A phenylalanine on a helical turn near the N-terminus of the target, a minor capsid protein, was the landmark of this site. Prolines and leucines surrounded it, beside a sheet bearing aromatic and charged side chains. All structures and binding outcomes described here were computed, and none came from an assay.

Target sequence: MLMLKPPKKFLVDSFIYREYLGEGDYNKPIYGDYATIENCRIDRGSQYTFSSSGKQLLYNAVIFCYEGLTTPLPTFKEQSLVIYDGKEHVITKVDTVIDAYSKTIYSYELEVV

Starting design, a helical minibinder of 67 residues: QLEELTRRMMRPFRNPDDLFEIVVEVAGGDDVDEEDARELRRVIRNGSFDEVVAAVVRFLEEQRRRQ

Predicted complex (target, then binder):
């Protein structure tokens, strides 16, 4: 089956990932070891949502990671840290894109702040 | 389905020139029909989101048929 994914040569970004492992003493978050995630696309651009509470930041970037191209490809977890551009970012949403018939992962889309 | 995957691929590559280059590469690179590619580029630069999606899907299907 022909899978429509960007060729790897267009996936030139990388980031460091630290998985959120839960809360430690005094409600301090605990993070796992560094993993360098390569061959992804970081689409920088702040987006906002509008609610009864007013204008709220939705994300500052979306990171696109593709099964078979992005390596390593962990199961990304919300509240985890992502490091790029010399700064820490937090994953607020993981959108897992799957083929409904095969249940094979196509990609992850990570909203980060 | 090709339409859904096309929409997904377009999200991270909002720059028209980047999108065009990627679609051409996926469709066959140097083997694509040059006239079809030129028209695709025009639609990508000038069309609405839905027009671009339809044009990309048609282009991919047509290049597969030609090859």
């Amino acid at each position: 089956m022909l899978m429509l994914k960007p060729p790897k040569k267009f996936l030139v970004d990388s980031f460091i990932y630290r998985e959120y492992l839960g809360e430690g003493d005094y409600n301090k978050p605990i993070y796992g070891d560094y993993a360098t995630i390569e061959n992804c696309r970081i689409d920088r651009g702040s987006q906002y949502t509008f609610s009864s509470s007013g204008k709220q930041l939705l994300y500052n970037a979306v990171i696109f990671c593709y099964e078979g191209l992005t390596t390593p490809l962990p199961t990304f977890k919300e509240q985890s840290l992502v490091i790029y551009d010399g700064k820490e970012h937090v994953i607020t949403k993981v959108d897992t894109v799957i083929d409904a018939y095969s249940k094979t992962i196509y990609s992850y889309e990570l909203e980060v702040v | 389905q090709l339409e859904e995957l096309t929409r997904r691929m377009m999200r991270p590559f909002r720059n028209p020139d980047d999108l065009f280059e990627i679609v051409v590469e996926v469709a066959g690179g140097d083997d694509v029909d040059e006239e079809d590619a030129r028209e695709l580029r025009r639609v990508i630069r000038n069309g609405s989101f839905d027009e671009v999606v339809a044009a990309v899907v048609r282009f991919l299907e047509e290049q597969r048929r030609r090859q």

Every substitution was made in the binder, and each round was compared with the working design, the best variant up to that point.

## Round 1: P12A

P12A was predicted to be strongly affinity-reducing. Binder Pro12, at the end of helix 1, had rested against target Arg41 and Phe64, with a backbone hydrogen bond to Arg41. The variant could not be placed reliably, leaving the cause unclear, and was dropped.

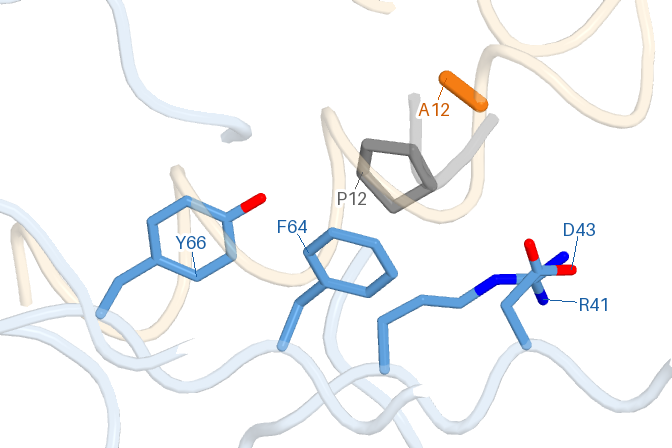
P12A laid onto the earlier pose, with the old side chain gray, the new one orange, and target Arg41, Asp43, Phe64 and Tyr66 blue. The close-ups each come from a single predicted structure, whose polar contacts are dashed; the text follows the consensus of the predictions, so the two can differ.

## Round 2: R14P/V26N

R14P/V26N was worth a look, because it greatly improved predicted binding. Binder Asn26 kept the valine's contact with target Leu4 and exchanged the one with Pro7 for a hydrogen bond to the Lys5 backbone. Binder Pro14 gave up the arginine's salt bridge to target Asp43.

Elsewhere, binder Gln1 engaged the target's Ile98–Ala100 loop, while binder Arg11 and Glu25 lost salt bridges. The new hydrogen bonds or a proline-stiffened loop may have helped, but neither substitution was tested alone. Both entered the working design.

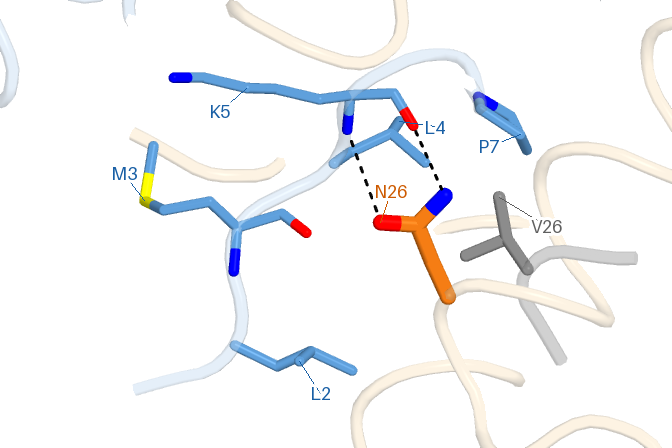
V26N with target Leu4, Lys5 and Pro7.

## Round 3: F13N/L60F

Following F13N/L60F, the complex showed severely impaired binding in the prediction. Binder Phe13 had nestled among target Pro6, Phe10 and Arg41, and binder Leu60 had met target Leu4. No dependable pose remained, perhaps because a small polar amide could not replace the ring at 13, although this round alone could not separate the substitutions.

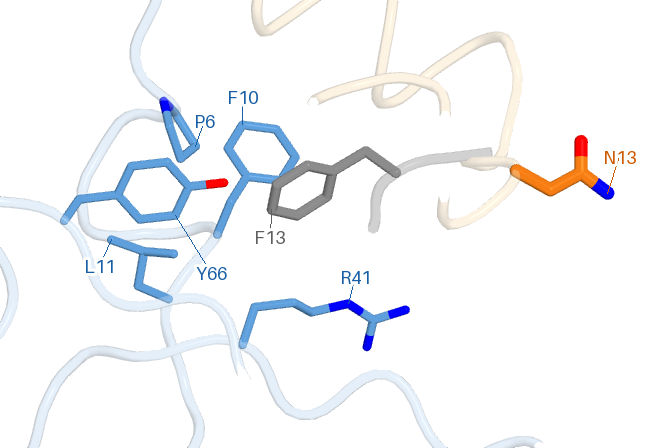
F13N laid onto the earlier pose, with target Pro6, Phe10 and Arg41.

## Round 4: R58E

Relative to the working design, R58E seemed to leave modelled complex formation unaffected. Neither side chain at this helix 4 position made a lasting target contact, which probably explained the tolerance of a reversed charge. Arg58 stayed.

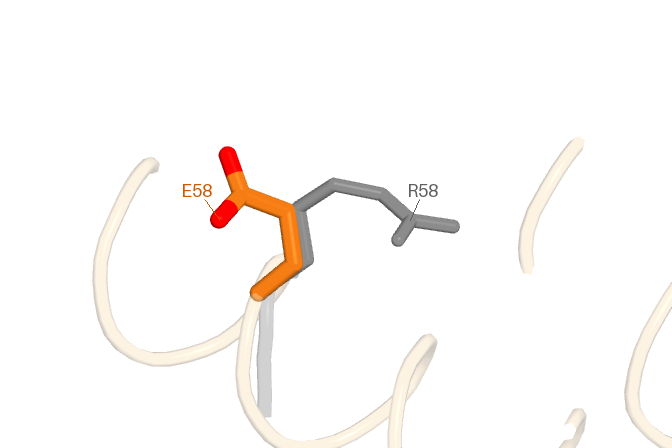
R58E, with no target residue near enough to draw.

## Round 5: T6M

With the working design as the baseline, T6M sharply lowered predicted affinity. Both side chains, on helix 1, only grazed target Leu4, so local contacts explained little. Elsewhere, binder Gln1, Met9 and Leu60 lost contacts with target Ile98, Lys5 and Leu4, respectively, while new ones formed with target Leu2 and Leu11. The longer side chain may have shifted the binder's seating, and it was not kept.

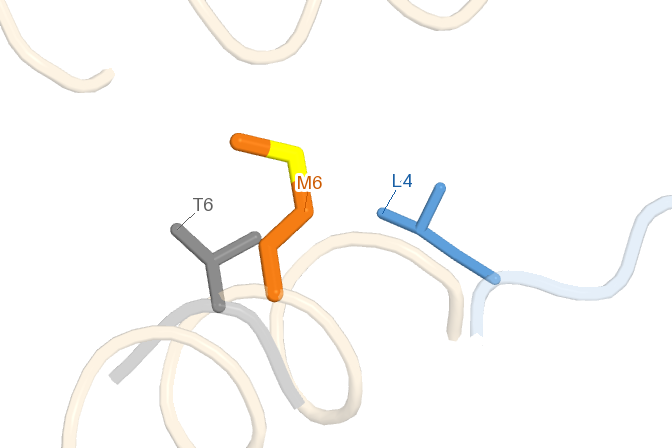
T6M beside target Leu4.

## Round 6: L5D/R8L

L5D/R8L came out of the computation as strongly affinity-reducing. On helix 1, binder Leu5 had leaned against target Tyr106, while binder Arg8 lay across target Val97 and formed salt bridges with Asp95 and Glu109. The variant found no convincing placement. Putting a carboxylate against an aromatic ring and depriving two acids of their partner could each have contributed.

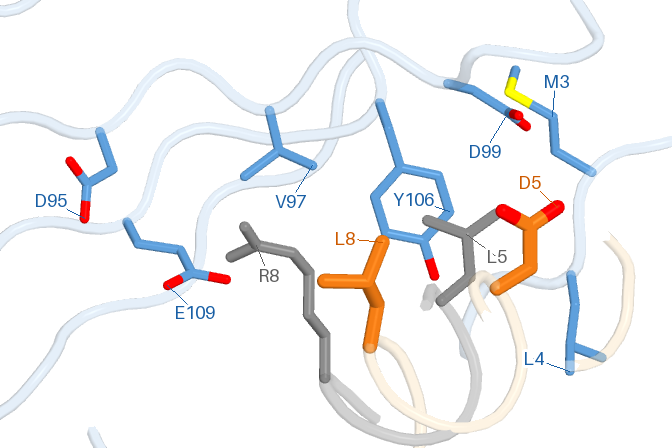
L5D/R8L with target Asp95, Val97, Tyr106 and Glu109.

## Round 7: F13M

F13M deserved attention, because it badly impaired predicted binding. The binder no longer had a well-defined position on the target. Since methionine is also hydrophobic, the recess formed by target Pro6, Phe10 and Arg41 apparently needed the shape of a flat, rigid ring. Binder Phe13 stayed.

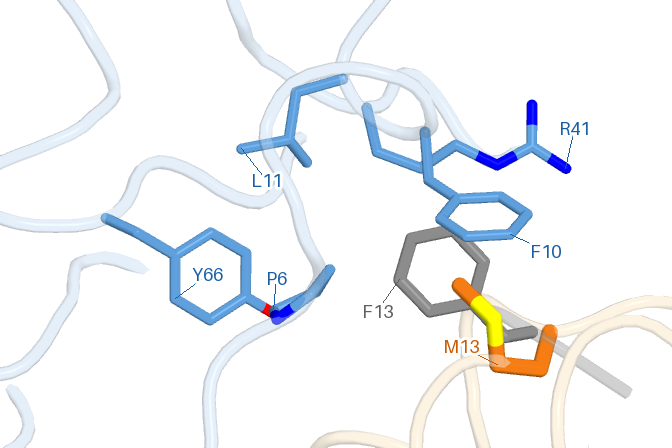
F13M with target Pro6, Phe10 and Arg41.

## Round 8: E25L

After E25L, the complex showed essentially unchanged computed binding. In the working design, Glu25 on helix 2 touched target Pro7 without forming a salt bridge. Leucine preserved that contact, presumably standing in for the glutamate's aliphatic stem, and was not adopted.

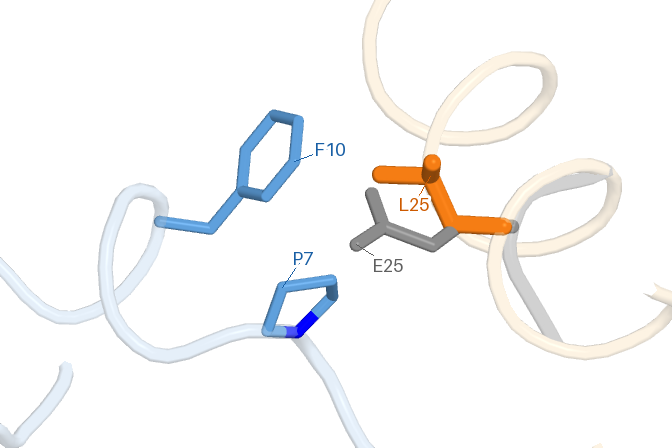
E25L with target Pro7 and Phe10.

## Round 9: Q1H/N26Q

Compared with the working design, Q1H/N26Q seemed to strongly disfavor modelled complex formation. Both original binder residues had hydrogen-bonded to target backbone, Gln1 at Ile98 and Ala100, and Asn26 at Lys5. No reliable pose survived. Such bonds depend on reach and angle, so either the imidazole or the longer amide could have been responsible.

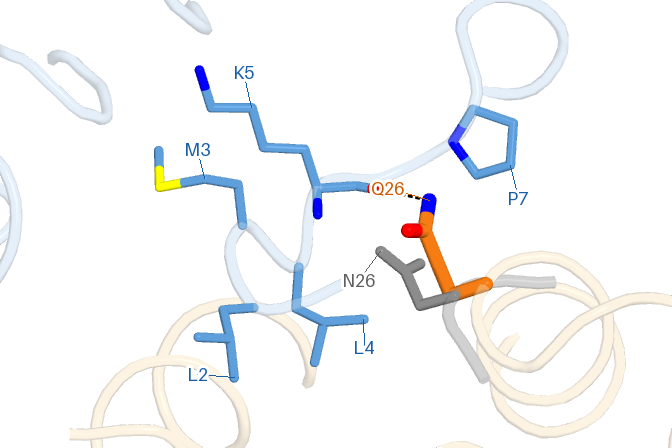
N26Q with target Leu4, Lys5 and Pro7.

## Round 10: L5Y

Against the working design, L5Y lowered predicted affinity. Binder Tyr5 still met target Tyr106, and added contact with Met3 and a hydrogen bond to Asp99. Binder Glu25 regained its salt bridge to target Lys9, but binder Gln1 lost its bond to target Ala100. The larger ring may have disturbed the binder's N-terminus, outweighing the added contacts. Leu5 stayed.

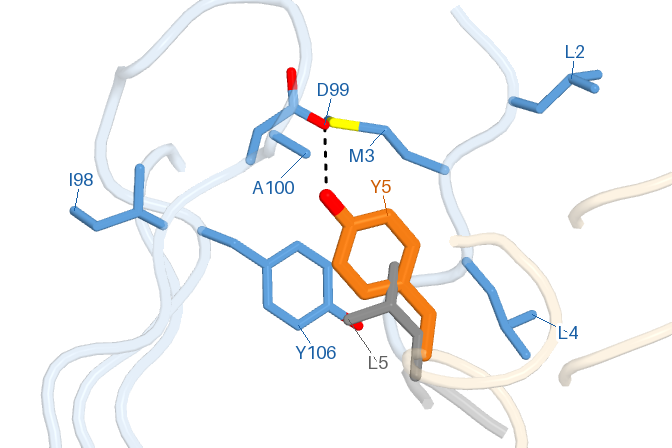
L5Y with target Met3, Asp99, Ala100 and Tyr106.

## Round 11: R42E

R42E was predicted to be affinity-neutral. Neither arginine nor glutamate at this helix 3 position steadily engaged the target, so the charge there seemed to matter little. The working design stood.

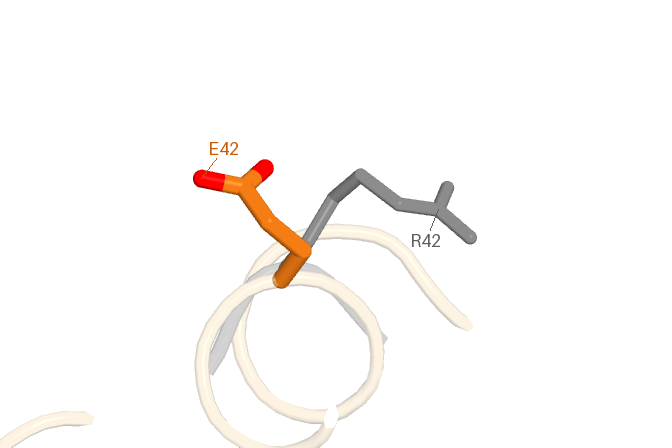
R42E, with no target residue within drawing range.

## Round 12: L60F

L60F was informative, because it hardly moved predicted binding. On helix 4, the ring kept the leucine's contact with target Leu4 and also reached target Leu2. It was not adopted, but its tolerance pointed to F13N as the likely cause of the loss in round 3.

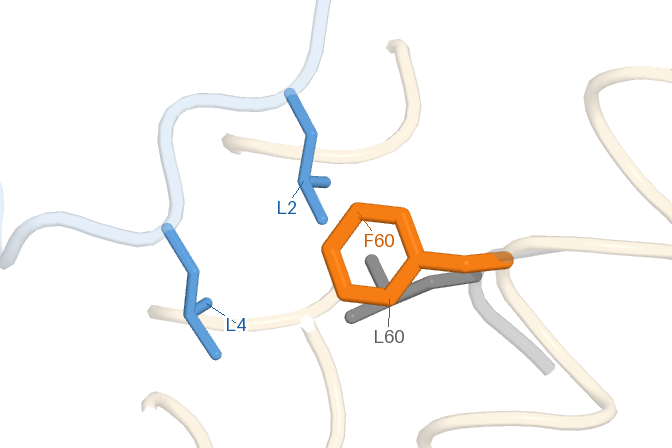
L60F with target Leu2 and Leu4.

## Round 13: M9Y/N26F

Following M9Y/N26F, modelled binding was far weaker. Binder Met9 had lain along target Leu4, Lys5 and Pro6, the same stretch held by binder Asn26. The variant could not be positioned with confidence. Two aromatic rings may have crowded this segment, and a phenylalanine side chain could not supply the asparagine's hydrogen bond, but their separate effects were unresolved.

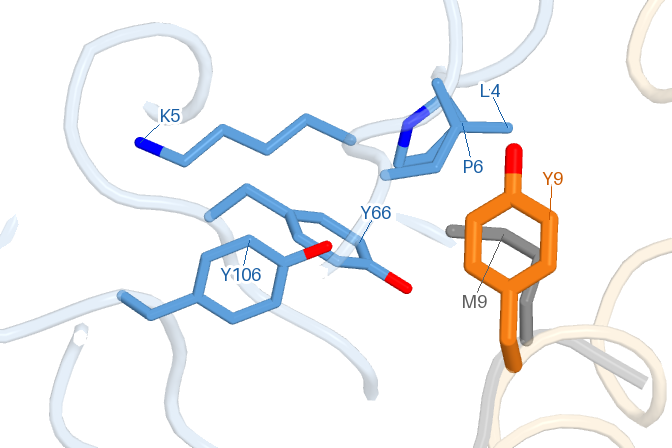
M9Y with target Leu4, Lys5, Pro6, Tyr66 and Tyr106.

## Round 14: R11P/L60F

Relative to the working design, R11P/L60F appeared to heavily disfavor complex formation in the prediction. Binder Arg11 had hydrogen-bonded to target Tyr59 and lain over Val62 and Phe64, whereas proline merely brushed target Asp43. Binder Phe60 still met target Leu4. With L60F neutral alone, the proline was the likely cause, through lost contacts and perhaps a distorted helix 1.

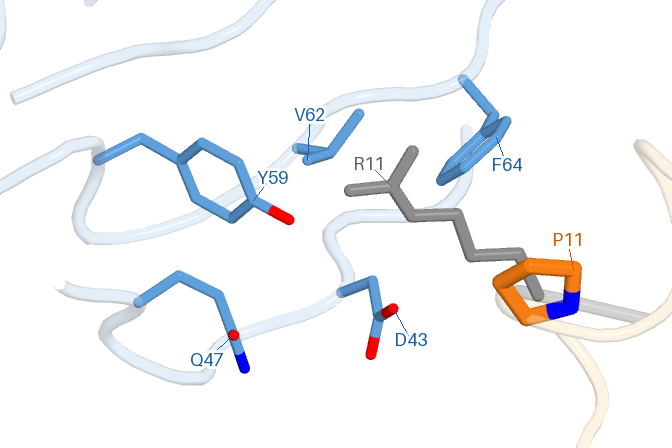
R11P with target Asp43, Tyr59, Val62 and Phe64.

## Round 15: I22D

Taking the working design as the baseline, I22D greatly lowered computed affinity. Binder Ile22, on helix 2, had covered target Pro6, Pro7 and Phe10. Aspartate gave no trustworthy pose, probably because burying a charge against these nonpolar rings was costly. Ile22 stayed.

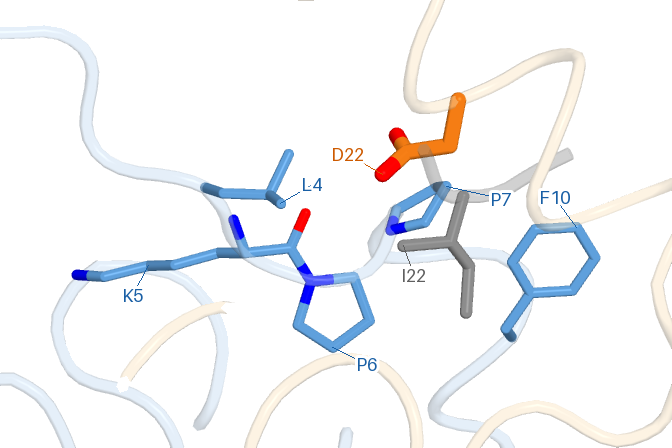
I22D with target Pro6, Pro7 and Phe10.

## Round 16: P12A

P12A, now made alongside R14P/V26N, was predicted to be affinity-enhancing. Binder Ala12 kept the backbone hydrogen bond to target Arg41 and the contact with Phe64. Salt bridges formed from binder Arg11 to target Glu109 and Glu111, and from binder Glu25 to target Lys9.

The same substitution had fared far worse in round 1, so its effect depended on context. Possibly, once Pro14 or Asn26 steadied the binder, alanine let the end of helix 1 settle more favorably. It joined the working design.

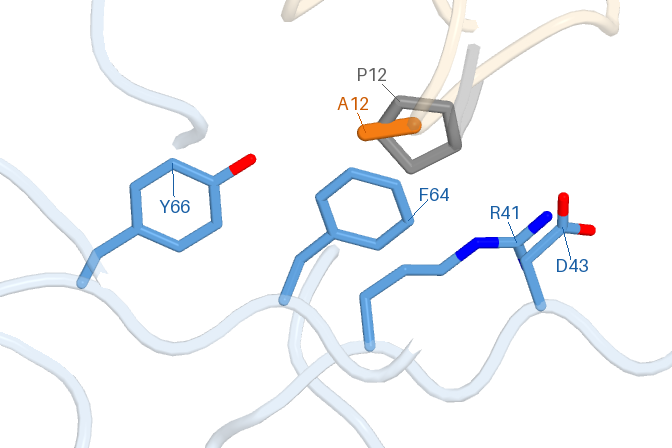
P12A with target Arg41, Asp43, Phe64 and Tyr66.

## Round 17: Q1S/E25A

Q1S/E25A merited a look, because it impaired predicted binding. Binder Ser1 lost the glutamine's hold on the target's Ile98–Ala100 loop, while binder Ala25 lost the salt bridge to target Lys9 and only skimmed Pro7. Binder Arg11 also let go of target Phe64 and Glu111. Either shortened side chain could have accounted for the decline, and neither was kept.

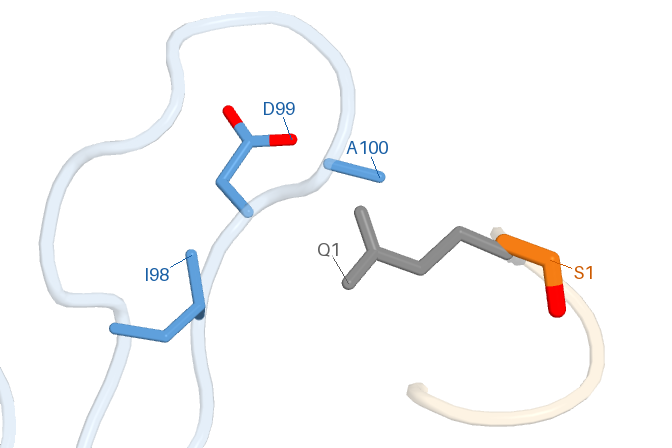
Q1S with target Ile98, Asp99 and Ala100.

## What the target wanted

The best design overall came from round 16 and carried P12A/R14P/V26N. Its predicted binding was far better than the start's, and its interface was modelled with confidence.

Final sequence: QLEELTRRMMRAFPNPDDLFEIVVENAGGDDVDEEDARELRRVIRNGSFDEVVAAVVRFLEEQRRRQ

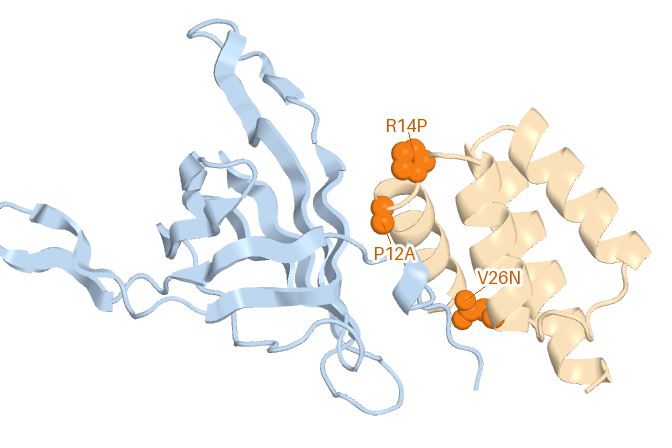
The final complex, with the target pale blue, the binder pale orange and the side chains of P12A/R14P/V26N as orange spheres.

The predictions favored a close nonpolar fit around the target's Leu4–Phe10 segment, supplied by binder Met9, an aromatic Phe13 and an aliphatic Ile22, with binder Leu5 against target Tyr106. They favored amides at binder positions 1 and 26 to reach target backbone, and arginines at 8 and 11 facing target Asp95, Glu109 and Glu111. Alanine was preferred at binder position 12 only with Pro14 and Asn26 present.

The binder tolerated charge reversal at 42 and 58, leucine at 25 and phenylalanine at 60, all tested before Ala12 was adopted. The predictions argued against charge at 22, loss of the ring at 13, proline at 11, and added bulk at 5 or 6. Evidence from paired substitutions also advised caution in enlarging 9 and 26 or shortening 1 and 25.